Designing a small helical binder for ribosomal RNA large subunit methyltransferase H

The surface this binder covers is formed by two helices and their neighbouring loops, where a strip of hydrophobic side chains runs between charged and polar ones. It belongs to ribosomal RNA large subunit methyltransferase H, from Pseudomonadota. The binder is a miniprotein of 75 residues.

Target sequence: MRITILSIGKFENSPHRLVFEDYLRRLKWKVELKELESKNPKISEEELILKALNPASKLIACDEKGKQFSSREFAKIISDLAVQGDSNLTFVIGGADGLSEKILKKSSLKISFGLMTLPHLMARCVLVEQLYRAQSIIRNHPYHRD

Starting binder: GSEEKKEIYEYLKYARKSGNKPLLYVFMNALRILAEEFGLPVEDFDDDDAFFEYLEEMLKNEEVRKQFLEFIKGR

Folding the sequences together gives this model.
Amino acid sequence: MRITILSIGKFENSPHRLVFEDYLRRLKWKVELKELESKNPKISEEELILKALNPASKLIACDEKGKQFSSREFAKIISDLAVQGDSNLTFVIGGADGLSEKILKKSSLKISFGLMTLPHLMARCVLVEQLYRAQSIIRNHPYHRD
Amino acid sequence: GSEEKKEIYEYLKYARKSGNKPLLYVFMNALRILAEEFGLPVEDFDDDDAFFEYLEEMLKNEEVRKQFLEFIKGR
């Protein structure tokens, strides 16, 4: 299982990097964060995302209006994708204006981490926490408790 | 001091009231990481009450309190 996280913007020296990296090092899956930003102000966030997409991967949009899942439901989604042979997953997190309609239409699934709008750096931390929790559920690790 | 604590509690109560458990888990881990960074006791949490007891103790440390507030605000 290989997971790519495409996210608009960079952590820089934010404490969110420390939290993200803590979860990342606990994952058994191969997870890579690709921070996207443009040197050229004429290049849109949509273009950055499209250019970075692996066409062979299953695209999952992290969108405020996506479907909210329990941690066990999320773990089952990942497990089912792996069983179906979708061993390359890409999660995408947009910038302040969210994801474009084109990116949303390309996604196989749209997920939400709650009803509240999250700052984009926080959204990365929530995503990787949920990935670690999903891994723990799949592996029967005691991190997750019902 | 007390203004920072009040703001932190308001934010955590909001996350809890909204039912956003993933966000609350992130806050719990962030506090653990900050406590560890400053050489303070680290605990694992079984429930919200244990977390809020730990939070009360950790927010006595000015450095942890200030950095945790910045984390919560998304800065």

All structures and outcomes here come from computation, and none from experiment.

At the start, the binder's second helix supplies most of the contacts. Its Leu23, Val26 and Ile33 lie along the hydrophobic strip, while its Asn29 hydrogen-bonds to the target's Asp22 and Tyr23. From the binder's fourth helix, Phe71 reaches the target's Pro15, His16, Val19 and Met122. Each round makes one or two substitutions in the running best, which is initially the starting binder.

Round 1. Problem: Neither Met28, in the binder's second helix, nor Asp48, in its third, has a steady contact with the target. What do Met28Glu and Asp48Asn do together? Solution: The pair is predicted to improve binding, and both substitutions enter the running best. Neither new residue holds onto the target, though binder Glu70 now rests against target Pro15. The effect may be indirect, and it cannot be assigned to either substitution.

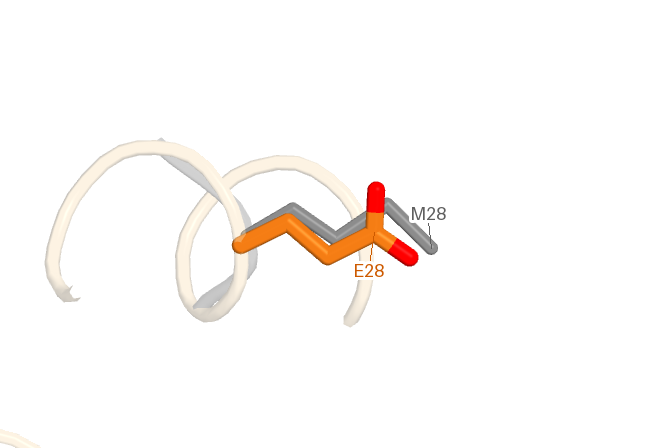
Met28Glu, with the old side chain in gray and the new in orange; target residues, blue in these close-ups, are too distant to appear here. The close-ups each come from a single predicted structure, whose polar contacts are dashed; the description keeps to bonds found in a majority of the models.

Round 2. Problem: Leu23, in the binder's second helix, nestles against the target's Met116, Leu118 and Met122. How does Leu23Phe fare? Solution: The variant is predicted to bind worse, so leucine stays. Phenylalanine meets the same residues, and the contacts alone do not explain the difference. Perhaps a flat, rigid ring fits this patch less well than a branched chain.

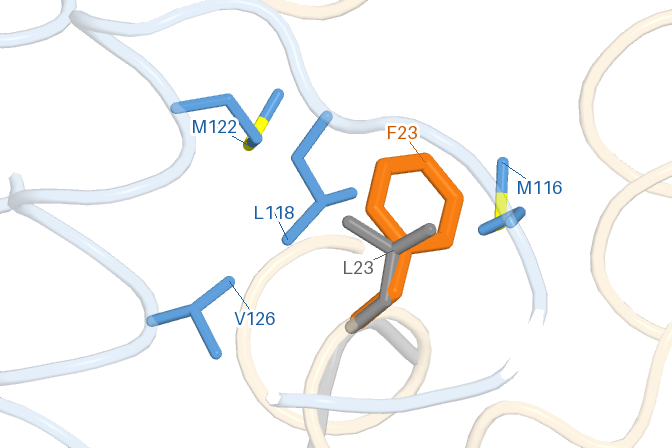
Leu23Phe beside the target's Met116, Leu118, Met122 and Val126.

Round 3. Problem: A turn further along, binder Val26 sits against the target's Cys125, Val126 and Glu129. What follows from Val26Ala? Solution: It is expected to hurt badly and is dropped. Alanine only grazes target Val126, and binder Asn29 trades its hydrogen bond to target Asp22 for one to Tyr143. Removing two methyl groups probably leaves a gap in the middle of the interface.

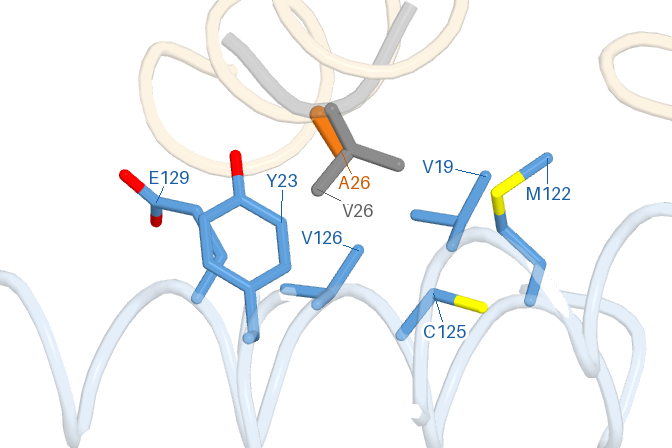
Val26Ala among the target's Val19, Tyr23, Met122, Cys125, Val126 and Glu129.

Round 4. Problem: Phe45 lies in a binder loop, with no lasting target contact. Does Phe45Asp matter? Solution: Predicted binding is about the same, and the running best stands. Aspartate also stays clear of the target, which may be why so drastic a change in chemistry counts for little. The contact between binder Glu70 and target Pro15 disappears without evident cost.

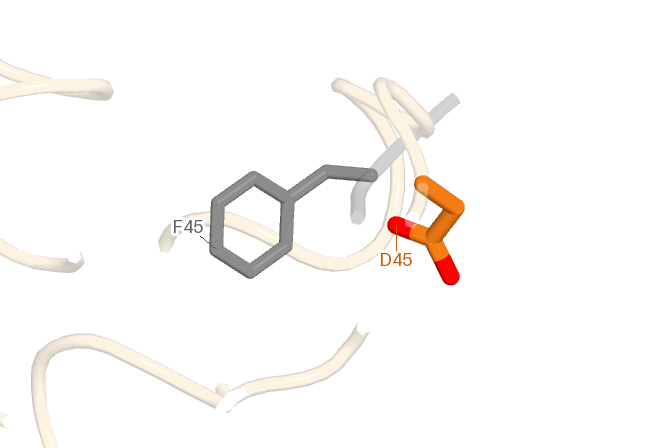
Phe45Asp, with the old binder laid onto the new pose and no target residue near enough to draw.

Round 5. Problem: In the binder's fourth helix, Gln67 brushes target Pro15 and Ile72 just reaches target Met122. What happens with Gln67Leu and Ile72Phe? Solution: Together they are predicted to impair binding, and neither is kept. Leu67 settles against Pro15, but Phe72 finds no steady partner, and the binder's Phe71 loses touch with target Cys125. The added ring may disturb its neighbour, although the two substitutions cannot be separated.

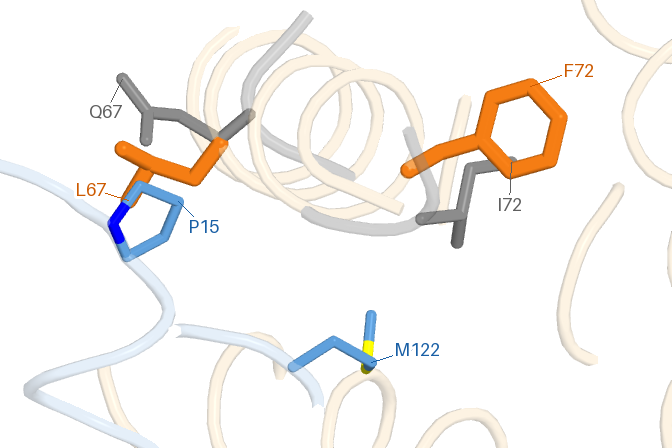
Gln67Leu and Ile72Phe with the target's Pro15 and Met122.

Round 6. Problem: Ala15, in the binder's first helix, lightly touches target Met116, while Glu37, in its second, leans on target Leu18. What is the effect of Ala15Asp with Glu37Asp? Solution: This variant is predicted to bind far worse and is discarded. It cannot be placed reliably on the target, so its contacts are unknown. A charge beside a hydrophobic patch could be responsible, as could aspartate's low tendency to form helices at either position.

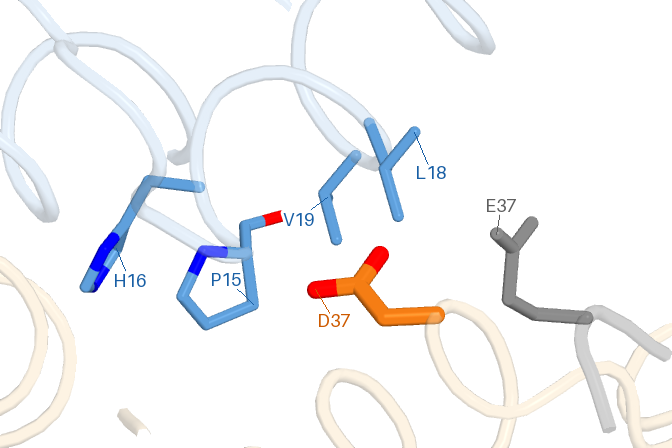
Glu37Asp, with the variant laid onto the earlier design's pose, near the target's Pro15, His16, Leu18 and Val19.

Round 7. Problem: The binder's last residue, Arg75, skims the target's Pro15 and His16. What does Arg75Ala change? Solution: It is expected to make little difference, and arginine remains. Alanine lies against target Leu121 instead. Chain ends are often mobile, so contacts made there may be worth little.

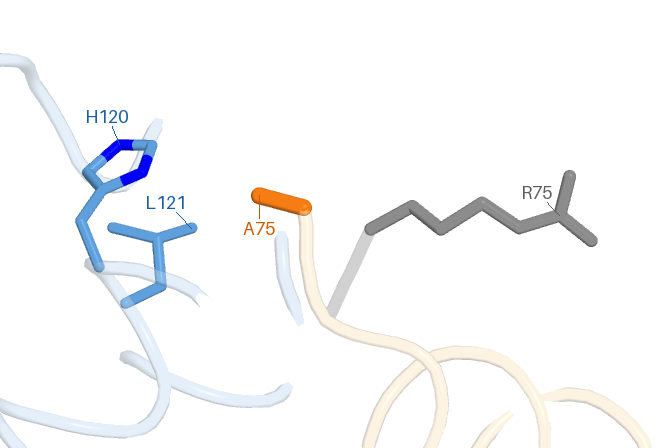
Arg75Ala near the target's His120 and Leu121.

Round 8. Problem: Ala30, in the binder's second helix, is in faint contact with target Val19, and Glu70, in its fourth, rests on target Pro15. How do Ala30Lys and Glu70Leu fare? Solution: They are predicted to impair binding severely and are not carried forward. Lys30 presses on Val19, while Leu70 only grazes Pro15. Elsewhere, binder Phe71 loses target Cys125, binder Tyr25 gains a backbone hydrogen bond to target Tyr23, and binder Arg32 forms a salt bridge with target Asp22 while nearing the like-charged Arg26. A long, charged lysine in a tight hydrophobic space is a plausible cause, but this pair does not isolate it.

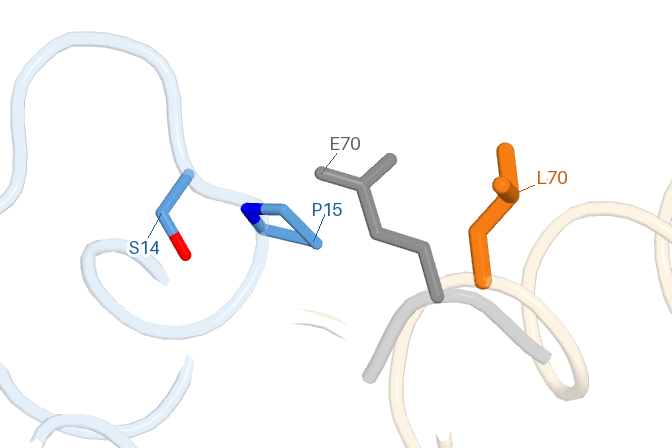
Glu70Leu beside the target's Ser14 and Pro15.

Round 9. Problem: Leu34, in the binder's second helix, makes only glancing contact with target Pro15. What comes of Leu34Phe? Solution: The design is predicted to bind better and becomes the running best, with Phe34 joining Glu28 and Asn48. The ring lies against the target's Pro15 and Val19, and binder Gln67 also closes onto Pro15. The larger side chain probably covers hydrophobic surface that leucine could hardly reach.

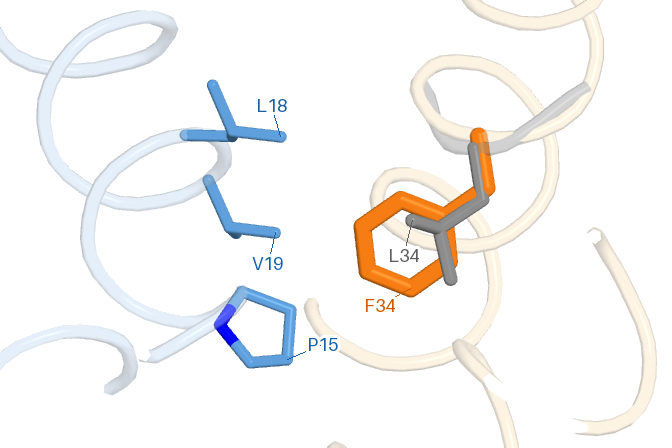
Leu34Phe with the target's Pro15, Leu18 and Val19.

Round 10. Problem: Asp47 sits in a binder loop without a steady partner on the target. What does Asp47Ser do? Solution: Predicted binding hardly moves, and the substitution is left out. Serine makes no lasting contact either, suggesting that this charge matters little to the interface.

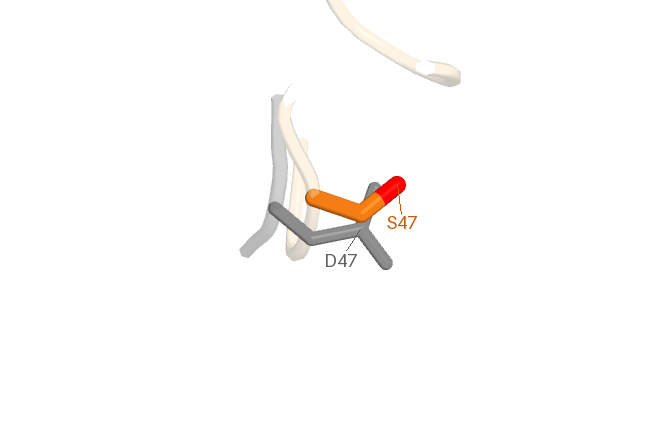
Asp47Ser, with no target residue close enough to show.

Round 11. Problem: Ile33, in the binder's second helix, lies across the target's Val19 and Asp22. How does the design respond to Ile33His? Solution: The substitution is expected to hurt, so isoleucine stays. Histidine hydrogen-bonds to Asp22 but gives up Val19. Binder Phe34 also loses Val19, and binder Gln67 and Glu70 come away from target Pro15. New contacts from binder Asn29 to Val19 and from the backbone of binder Tyr25 to target Tyr23 apparently cannot make up for the lost hydrophobic packing.

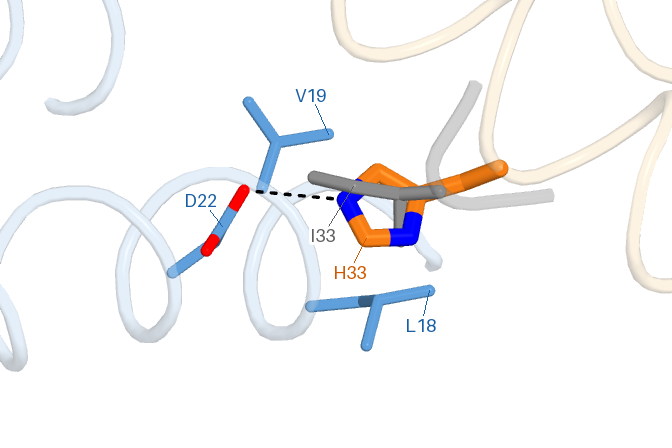
Ile33His beside the target's Leu18, Val19 and Asp22.

Round 12. Problem: Binder Val26 still contacts the target's Cys125, Val126 and Glu129. What about Val26Leu? Solution: Leucine is predicted to impair binding and is not adopted. It keeps those partners and adds target Tyr23, and binder Phe34 gains target Leu18, but binder Tyr25 loses Glu129. With alanine also disfavored, the site seems to suit the size and shape of valine.

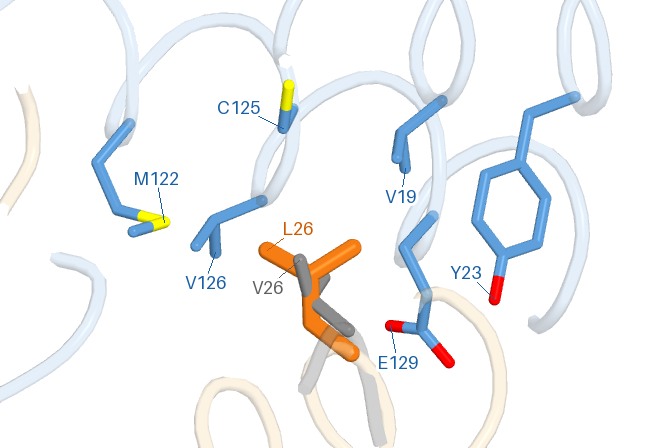
Val26Leu among the target's Val19, Tyr23, Met122, Cys125, Val126 and Glu129.

Round 13. Problem: Asn20, in a binder loop, hydrogen-bonds to the backbone of target Phe113, and binder Val26 meets the target's Cys125, Val126 and Glu129. What if Asn20His accompanies Val26Leu? Solution: The combination is predicted to bind worse than the running best and is set aside. His20 preserves the hydrogen bond and adds packing against the target's Phe113 and Met116, while Leu26 again reaches target Tyr23. Leucine could account for the decline by itself, leaving the histidine's effect uncertain.

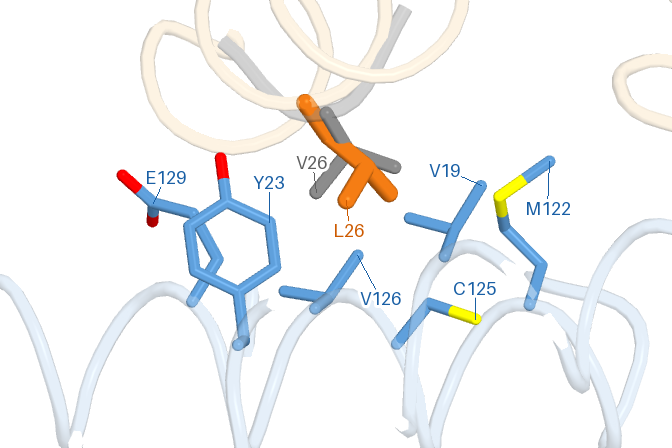
Val26Leu in the variant with Asn20His, shown with target residues including Tyr23, Cys125, Val126 and Glu129.

Round 14. Problem: In the running best, the second helix's Arg32 has no steady target contact, while its Val26 rests on the target's Cys125, Val126 and Glu129. How does Val26Leu do with Arg32Lys? Solution: These substitutions are expected to hurt, and the running best is unchanged. Lys32 finds no stable partner, and Leu26 adds target Tyr23. As in round 12, binder Phe34 gains target Leu18 and binder Tyr25 loses Glu129; binder Asn29 also loses its hydrogen bond to target Asp22. The leucine is again the simplest explanation.

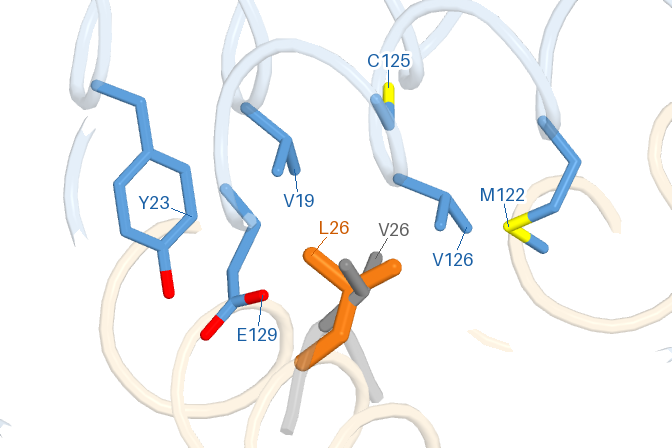
Val26Leu in the variant with Arg32Lys, near target residues including Tyr23, Cys125, Val126 and Glu129.

Round 15. Problem: The binder's terminal Arg75 now brushes the target's Ser14 and His16. What does reversing its charge with Arg75Glu do? Solution: Binding is predicted to stay much the same, so arginine is retained. Glutamate only just reaches target Leu121. Positive, neutral and negative side chains all fare alike here, which suggests a minor role for this position.

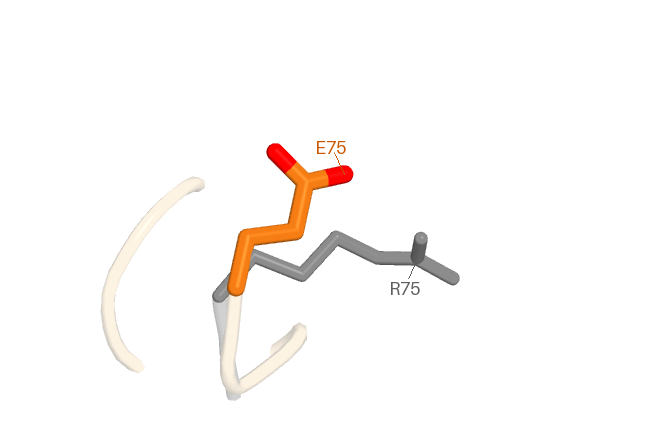
Arg75Glu, with no target residue near enough to be drawn.

Round 16. Problem: Binder Ala30 still makes only light contact with target Val19. What results from Ala30Leu? Solution: The variant is predicted to bind far worse, and alanine stays. Leucine contacts the target's Pro15, His16 and Val19, and the binder shifts. Its Leu23 loses target Met116 and Met122, and its Val26 exchanges target Glu129 for Met122, while its Asn29 and Ile33 pick up target Val19 and Leu18, respectively. Bulk here probably pushes the helix out of its seat, and a shortage of room would also fit the lysine result in round 8.

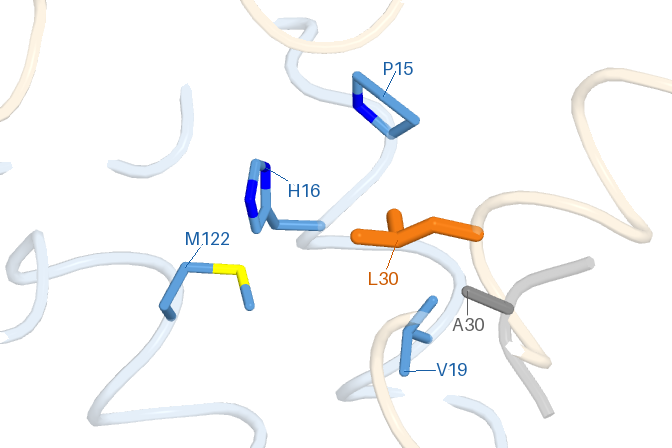
Ala30Leu with the target's Pro15, His16, Val19 and Met122.

Round 17. Problem: In the binder's second helix, Tyr25 lies against the target's Glu129 and Arg133, and Val26 against the target's Cys125, Val126 and Glu129. What do Tyr25Asn and Val26Leu do together? Solution: The pair is predicted to impair binding and is not kept. Asn25 only skims the target's Tyr23, Glu129 and Arg133. Leu26 adds Tyr23, and binder Phe34 gains target Leu18. Losing the tyrosine ring may contribute, but its cost cannot be separated from that of the leucine.

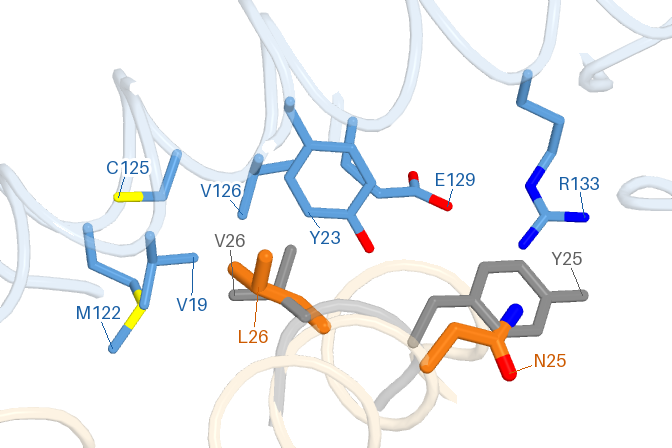
Val26Leu and Tyr25Asn with target residues including Tyr23, Cys125, Val126, Glu129 and Arg133.

The best design overall is the one from round 9, carrying Met28Glu, Leu34Phe and Asp48Asn. It is predicted to bind better than the starting binder, and its interface is modelled with confidence.

Final binder: GSEEKKEIYEYLKYARKSGNKPLLYVFENALRIFAEEFGLPVEDFDDNDAFFEYLEEMLKNEEVRKQFLEFIKGR

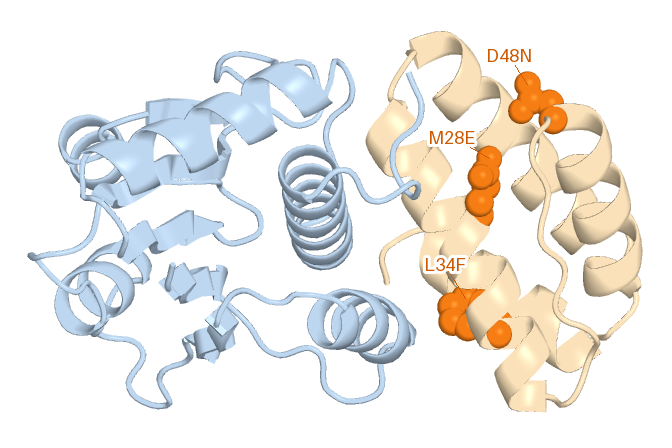
The final complex, with the target in pale blue, the binder in pale orange and the side chains that differ from the start as orange spheres.

The predictions favor a binder that lays one closely fitted helix along this target's hydrophobic strip. On that helix they prefer leucine to phenylalanine at 23, against the target's Met116, Leu118 and Met122, and valine to both alanine and leucine at 26, against the target's Cys125, Val126 and Glu129. Around target Val19, they favor a small alanine at 30, a hydrophobic isoleucine at 33 and a larger phenylalanine at 34, which also covers target Pro15.

In the final model, binder Asn20 hydrogen-bonds to the backbone of target Phe113, and binder Asn29 to target Asp22 and Arg26. Binder Tyr25 covers target Glu129 and Arg133, and binder Phe71 spans both target helices. None of these is changed alone, so their importance is inferred from the structure. The binder's Glu28 and Asn48 are favored as a pair, while positions 45, 47 and 75 tolerate the substitutions tried.

The predictions argue against bulk at binder position 30, resizing position 26, trading hydrophobic packing for a hydrogen bond at 33, and placing aspartates at 15 and 37 together. Added contacts alone do not mean better predicted binding: a larger side chain seems to help where it has room and leaves its neighbours seated.